Designing a minibinder against a Pacificibacter leucine-responsive regulatory protein

The starting design is a 94-residue minibinder that lays one strand and one helix against the leucine-responsive regulatory protein of Pacificibacter. Every structure and outcome here is a computational prediction, and none comes from an assay.

Target sequence: MPIDDTDRRILRQLQADPEEAVTILAARAGVTGPTFARRVDKMRETGVIRAIRDEINWPALGYTVEVSLRFTLDKTEPRAFDEFIAAARGVPEVISIGTFLGQVDVRLLMIARDMADYQRIYRQHILTLPHISDIEALMHVASIKERQEVPL

Starting design: SIESEEDEFDENGKILYIRVNIKGDFVIRQGDFVVKGKAKNFKEIREIMDEVKEEFKEEMKKKVDEEIYEKLIEAYDVFIASVKDREEILKENQ

Structure prediction before any mutation:
């Protein structure tokens, strides 16, 4: 097994209370602070933990529009996926790019200050992305809170 | 399918969905309100969206509170504009 019960307790604490002090999280996981840190470092080296990142509250910065965009690309173009992804990474308002395996759809998570700003970004930076065949858009017209936790 | 994970999270009808492809297939959805079909071009899709807009407004007025209603109508108009933008980009590339 790549992780043991101690590692699982540590991961549960990191997910549940990511802003809490290491000494407190370690105590809750039943280990010392140094052991907690050493286990986390090992899990990073093995790839169990890919990243620890702050989550920015975009609405507090004035970004009131959130749209999930899913694209189907022209499958007759062999470089369609790579060219689309490269271009999409150049759009600052695209804060997340998700893909499926193989000849997969690409999902972009996009933010904007308001609907007019969304329309401008959409026209100027989204529709100019290469190889688009199909576009799905899902717009959240009010704030939605969602927290992802891995079962441990 | 288009009814998958997005519908799962729409507890108060706060999500407006659109799909449009180059072949003229389209779907507009809010909860159980669905308009779908195949049009000749993006212009016809916009015309269909304009034609059904009053029915959309009537249904949303029954389903959601006034704040969400107003935002859904704004989003609907944004999606009409998005289809128009896609039509214009295609013309520029010809």
């Amino acid at each position: 097994m790549p992780i043991d019960d101690t590692d699982r307790r540590i991961l549960r604490q990191l997910q549940a209370d990511p802003e809490e002090a290491v000494t407190i999280l370690a105590a809750r996981a039943g280990v010392t602070g140094p052991t907690f840190a050493r286990r986390v470092d090992k899990m990073r080296e093995t790839g169990v933990i890919r990243a620890i990142r702050d989550e920015i509250n975009w609405p507090a910065l004035g970004y009131t529009v959130e749209v999930s965009l899913r694209f189907t690309l022209d499958k007759t173009e062999p470089r369609a996926f790579d060219e689309f992804i490269a271009a999409a990474r150049g759009v600052p308002e695209v804060i997340s790019i998700g893909t499926f395996l193989g000849q997969v759809d690409v999902r972009l998570l996009m933010i904007a200050r308001d609907m007019a700003d969304y329309q401008r970004i959409y026209r100027q930076h989204i529709l100019t992305l290469p190889h688009i065949s199909d576009i799905e858009a899902l717009m959240h017209v009010a704030s939605i809170k969602e927290r992802q936790e891995v079962p441990l | 399918s288009i009814e998958s994970e997005e519908d799962e999270f729409d507890e108060n009808g706060k999500i407006l969905y659109i799909r449009v492809n180059i072949k003229g297939d389209f779907v507009i959805r809010q909860g159980d309100f669905v308009v779908k079909g195949k049009a000749k071009n993006f212009k016809e899709i916009r015309e269909i969206m304009d034609e059904v807009k009053e029915e959309f407004k009537e249904e949303m007025k029954k389903k959601v509170d006034e704040e969400i209603y107003e935002k859904l109508i704004e989003a609907y108009d944004v999606f009409i504009a998005s289809v128009k933008d896609r039509e214009e980009i295609l013309k520029e590339n010809q």

The binder's first strand pairs with a target strand, its Leu16, Ile18 and Val20 forming backbone hydrogen bonds to the target's Met139, Ala137 and Ile135. The binder's third helix runs past target Met115, Tyr118, Gln119 and Tyr122, and its Asp85, Glu88 and Glu92 form salt bridges with target Arg123. Each step mutates the parent, meaning the best binder so far.

1. What happens with Val78Tyr? It is strongly disfavored by the calculation, and the parent stays. Val78, in the third helix, nestles against target Met115, Tyr118 and Gln119. The variant cannot be placed reliably on the target, which suggests that a site suited to compact valine has no room for a phenol ring.

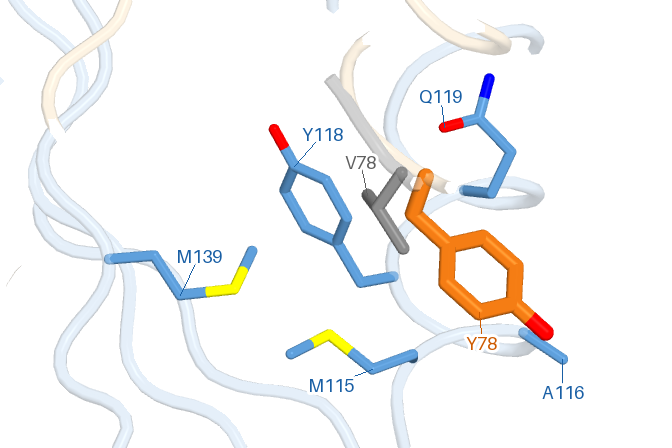
Val78Tyr near target Met115, Ala116, Tyr118, Gln119 and Met139, with the old side chain gray, the new one orange and target residues blue. In every panel, a dashed line is a polar contact in that particular model; a bond that most other predictions lack is treated as absent in the text.

2. How does Leu16Glu + Leu72Ile fare? It is far inferior by the score and is dropped. Helix position 72 still touches target Val141, but strand position 16 loses its backbone bond to target Met139. The binder shifts, and its Lys14 lets go of target Val141 and Ala142. A charge in hydrophobic surroundings is a plausible cause, though neither mutation is tested alone.

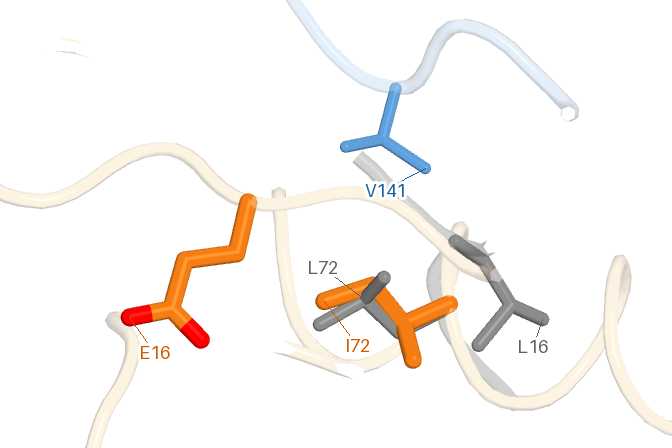
Leu16Glu + Leu72Ile near target Val141, with the old binder overlaid on the new pose.

3. What about Ala75Leu + Asp85Gln, both in the third helix? The pair is predicted to destabilize the complex greatly, so the parent stands. Leu75 presses on target Met115 and Met139, which alanine only grazed, while binder Ile18 and Phe79 stop packing against target Ala137. Gln85 hydrogen-bonds to the backbone of target Gln119 but gives up the Arg123 salt bridge. Crowding, lost charge or both may be responsible.

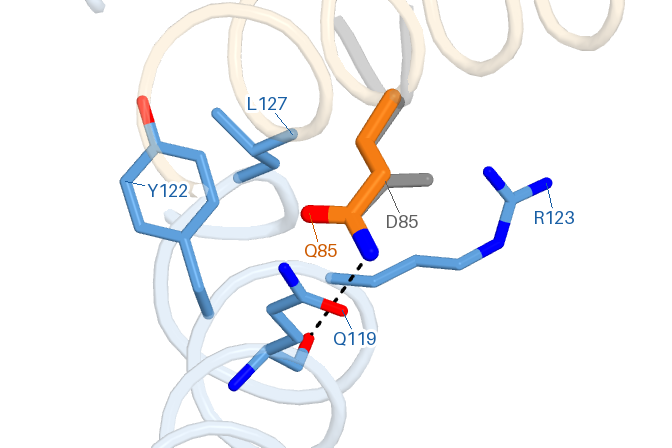
Asp85Gln with target Gln119, Tyr122, Arg123 and Leu127.

4. Where does Ser82Pro lead? The calculation heavily disfavors it, and it is discarded. Ser82 rests against target Tyr122, whereas the proline variant has no dependable placement. Proline lacks the amide hydrogen that a helix uses for internal bonding, so it probably distorts the third helix where it meets the target.

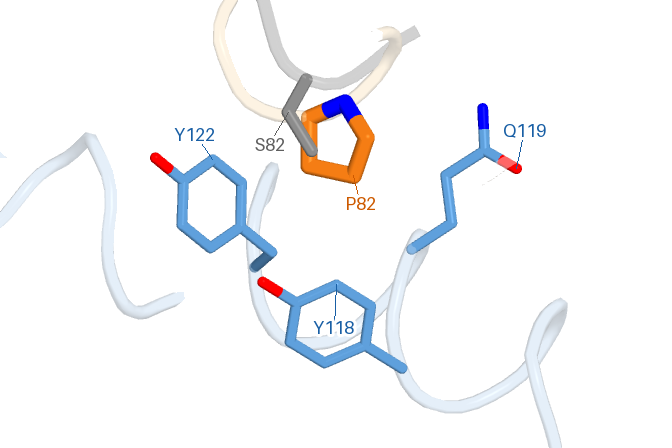
Ser82Pro with target Tyr118, Gln119 and Tyr122.

5. And what does Ile18Pro do in the strand? This variant is far inferior by the score and is set aside. Ile18 both touches target Ala137 and bonds to its backbone, but with proline no trustworthy pose emerges. A residue that cannot donate a backbone hydrogen bond likely interrupts the strand pairing.

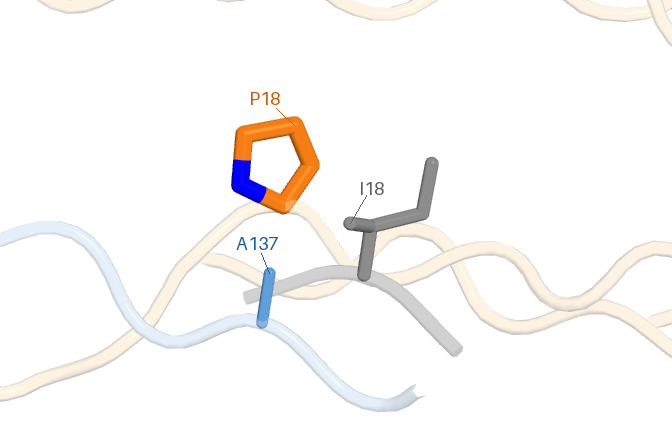
Ile18Pro beside target Ala137, with the variant overlaid on the parent's pose.

6. What should we expect from Ile22Thr + Ala81Gln? The pair is favored by the calculation and becomes the parent. Loop position 22 only brushes target Ser133 before and after, while Gln81 in the helix settles against target Gln119, which alanine hardly reached. The longer side chain or the more polar loop could help, but this step cannot separate them.

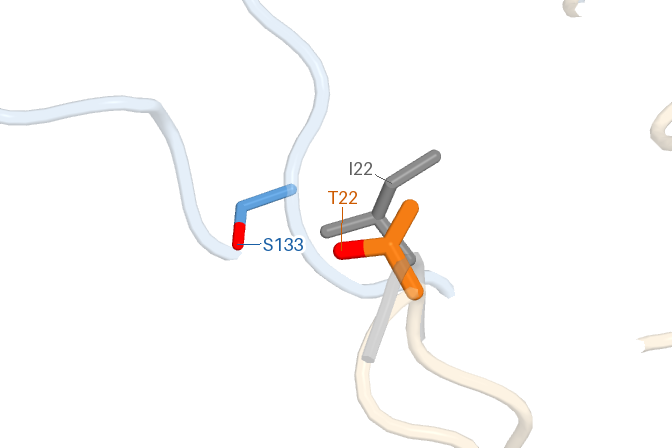
Ile22Thr beside target Ser133.

7. How does Glu3Met + Arg86Ser compare? It is predicted to destabilize the complex and is not kept. Position 3, in the first helix, has no lasting target contact either way. Arg86, in the third, lies against target Leu127 and Ile135 and bonds to the Ser133 backbone. Serine instead bonds to target Tyr122, the pose moves, and binder Glu92 loses its salt bridge. Serine may be too short to cover this hydrophobic patch.

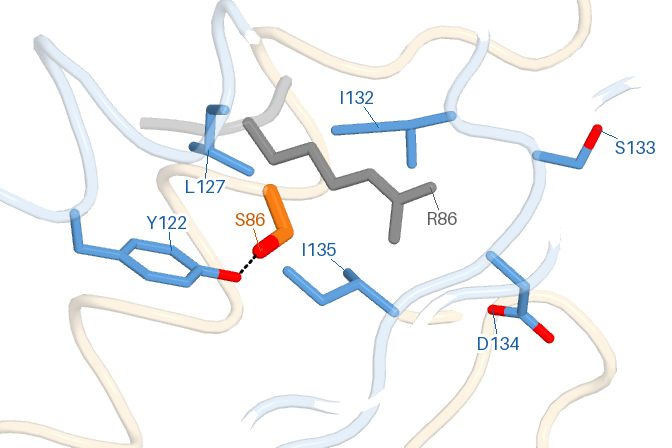
Arg86Ser with target Tyr122, Leu127, Ile132, Ser133, Asp134 and Ile135.

8. What follows from Arg86Trp? It is superior by the score and is carried forward. Tryptophan gives up the hydrogen bond to target Ser133, but keeps Leu127 and Ile135 and adds Ile132 and Asp134. The gain belongs to this one mutation, probably because a broad indole ring covers nonpolar surface better than arginine's slender chain.

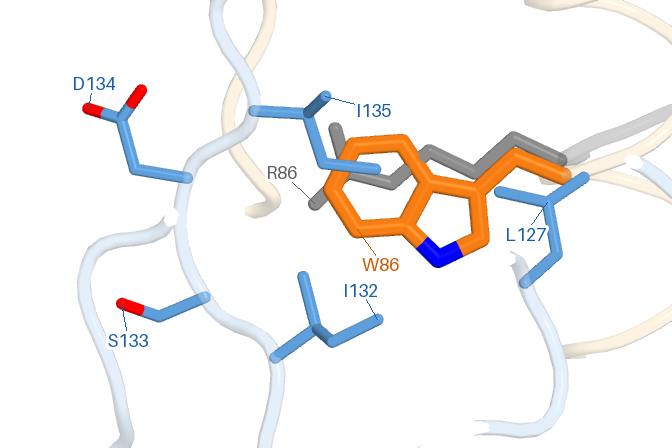
Arg86Trp with target Leu127, Ile132, Ser133, Asp134 and Ile135.

9. What comes of Ile18Ser + Ser82Gly? Together they are predicted to stabilize the complex, and both enter the parent. Ser18 preserves the backbone bond to target Ala137, while Gly82 barely reaches target Tyr122, which serine touched. The binder's N-terminus also engages, with Ser1 bonding to target Glu136 and Ile2 meeting Glu136 and Leu138. Smaller side chains may let the surfaces settle together, though neither mutation can claim the credit alone.

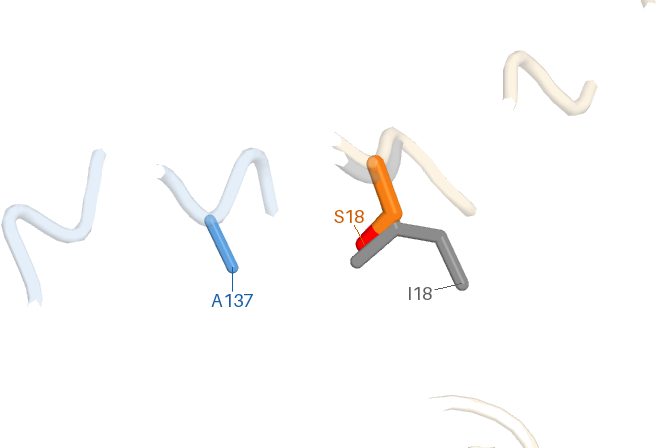
Ile18Ser beside target Ala137.

10. What is the effect of Glu8Pro + Glu87Asp? The result is about level by the score, so the parent remains. These positions, in the first and third helices, make no steady contact with the target before or after. Binder Ser1 releases target Glu136 and Ile2 leaves target Arg70 and Arg107, which suggests those contacts carry little weight.

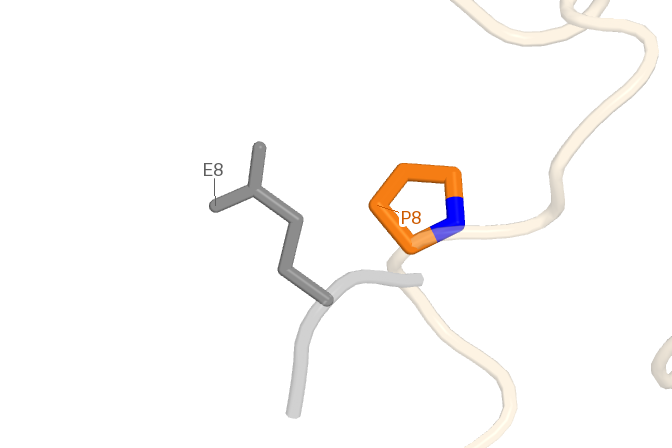
Glu8Pro, with no target residue close enough to draw.

11. How about Glu11Val + Glu88Ser? The calculation has no clear preference, and the parent is retained. Loop position 11 has no steady hold on the target in either form, while helix position 88 loses its salt bridge to target Arg123. That bridge seems dispensable, perhaps because binder Asp85 and Glu92 still pair with the same arginine.

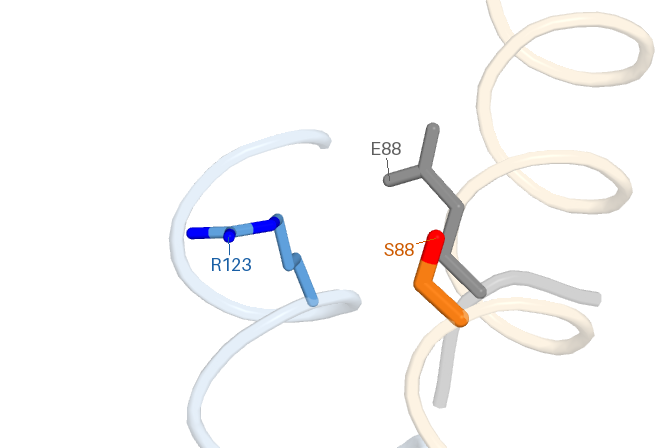
Glu88Ser beside target Arg123.

12. Where does Asp85Gln + Trp86Tyr land? It is inferior by the score and goes no further. Gln85 touches target Arg123 without a salt bridge. Tyr86 keeps only target Leu127, whereas tryptophan also spanned Ile132 through Ile135. Both the missing charge and the smaller ring could contribute.

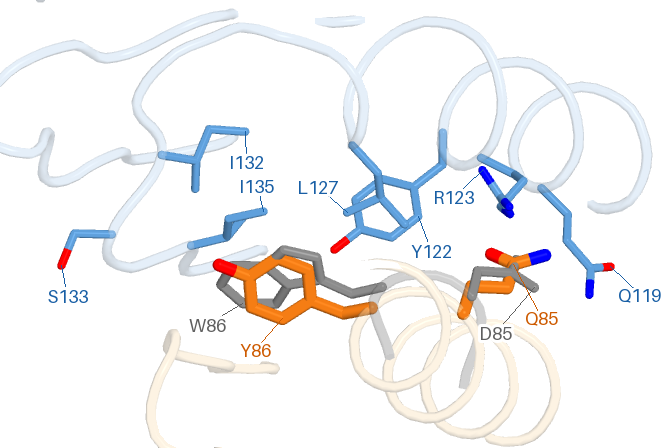
Asp85Gln + Trp86Tyr with target Gln119, Tyr122, Arg123, Leu127, Ile132, Ser133 and Ile135.

13. What happens with Lys14Phe + Ile15Leu, where a loop enters the first strand? Predicted stability is essentially unchanged, and the parent stays. Phe14 trades the backbone bond to target Val141 and contact with Ala142 for contact with Leu138. Position 15 moves from target Leu138 and His140 to Met139 and Val141, bonding to the Met139 backbone. The exchanges appear to balance.

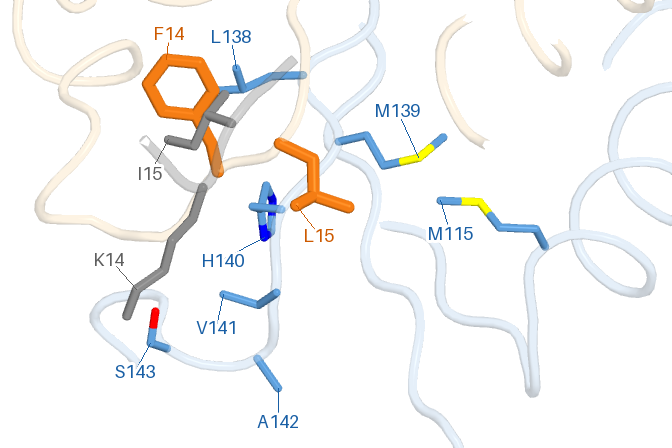
Lys14Phe + Ile15Leu with target Met115 and Leu138 through Ser143.

14. What does the calculation make of Lys14Arg + Gln81Asn? It rates the pair about even with the parent, which is kept. Arg14 retains lysine's contacts and adds a hydrogen bond to the backbone of target Ser143. Asn81 bonds to target Gln119, which glutamine only skims in this parent. The added bonds bring no clear gain, so contacts alone do not explain the result.

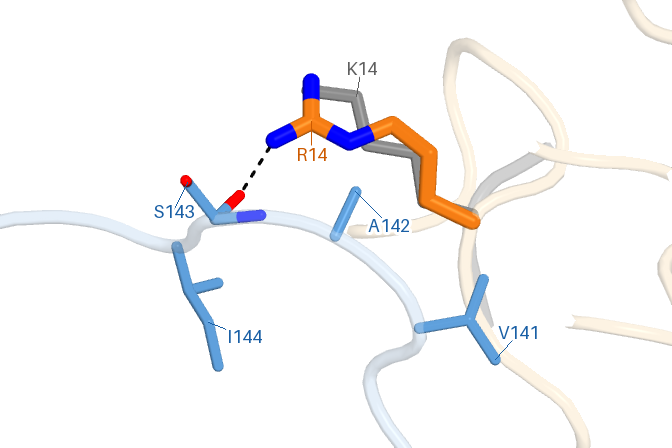
Lys14Arg with target Val141, Ala142, Ser143 and Ile144.

15. How does Asp85Thr turn out? It is disfavored by the calculation, and aspartate stays. Threonine touches target Arg123 and Leu127 but cannot form aspartate's salt bridge. This single mutation points to the value of negative charge here, in keeping with both steps that contained Asp85Gln.

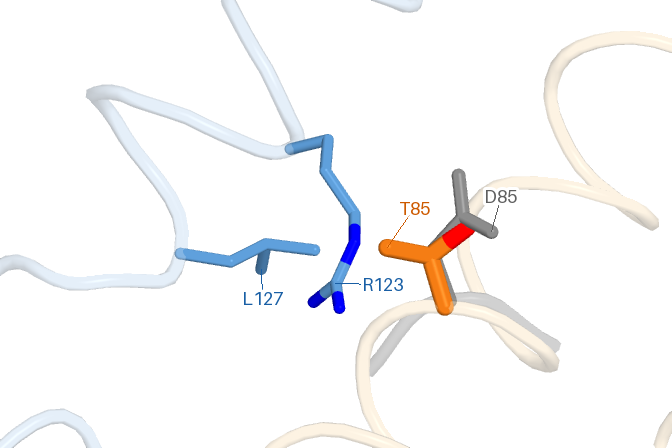
Asp85Thr with target Arg123 and Leu127.

The best design is the one from step 9, carrying Ile18Ser + Ile22Thr + Ala81Gln + Ser82Gly + Arg86Trp. It is far superior to the start by the score, and its interface is predicted with confidence.

Final design: SIESEEDEFDENGKILYSRVNTKGDFVIRQGDFVVKGKAKNFKEIREIMDEVKEEFKEEMKKKVDEEIYEKLIEAYDVFIQGVKDWEEILKENQ

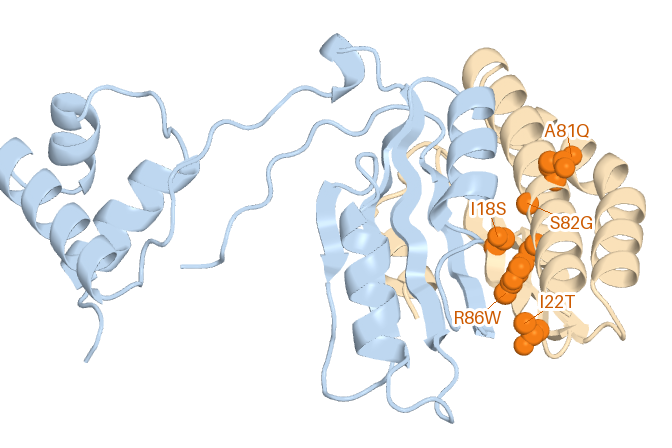
The final complex, with the target pale blue, the binder pale orange and side chains that differ from the start as orange spheres.

What, then, does this target want? The predictions favor a binder strand whose positions 16, 18 and 20 pair with the backbone of target Met139, Ala137 and Ile135. Leucine suits position 16, and serine suffices at 18. Along the binder helix, they favor compact valine at 78, an acidic side chain at 85 facing target Arg123, and tryptophan at 86 over target Leu127, Ile132 and Ile135. Small residues at 75 and 82, threonine at 22 and glutamine at 81 also fit, though that evidence comes from paired mutations.

Binder positions 8, 11, 14, 15, 87 and 88 tolerate the changes tried. The predictions argue against proline at 18 or 82, a bulky ring at 78 and a neutral residue at 85. With less certainty, they also argue against glutamate at 16, leucine at 75, and serine or tyrosine at 86.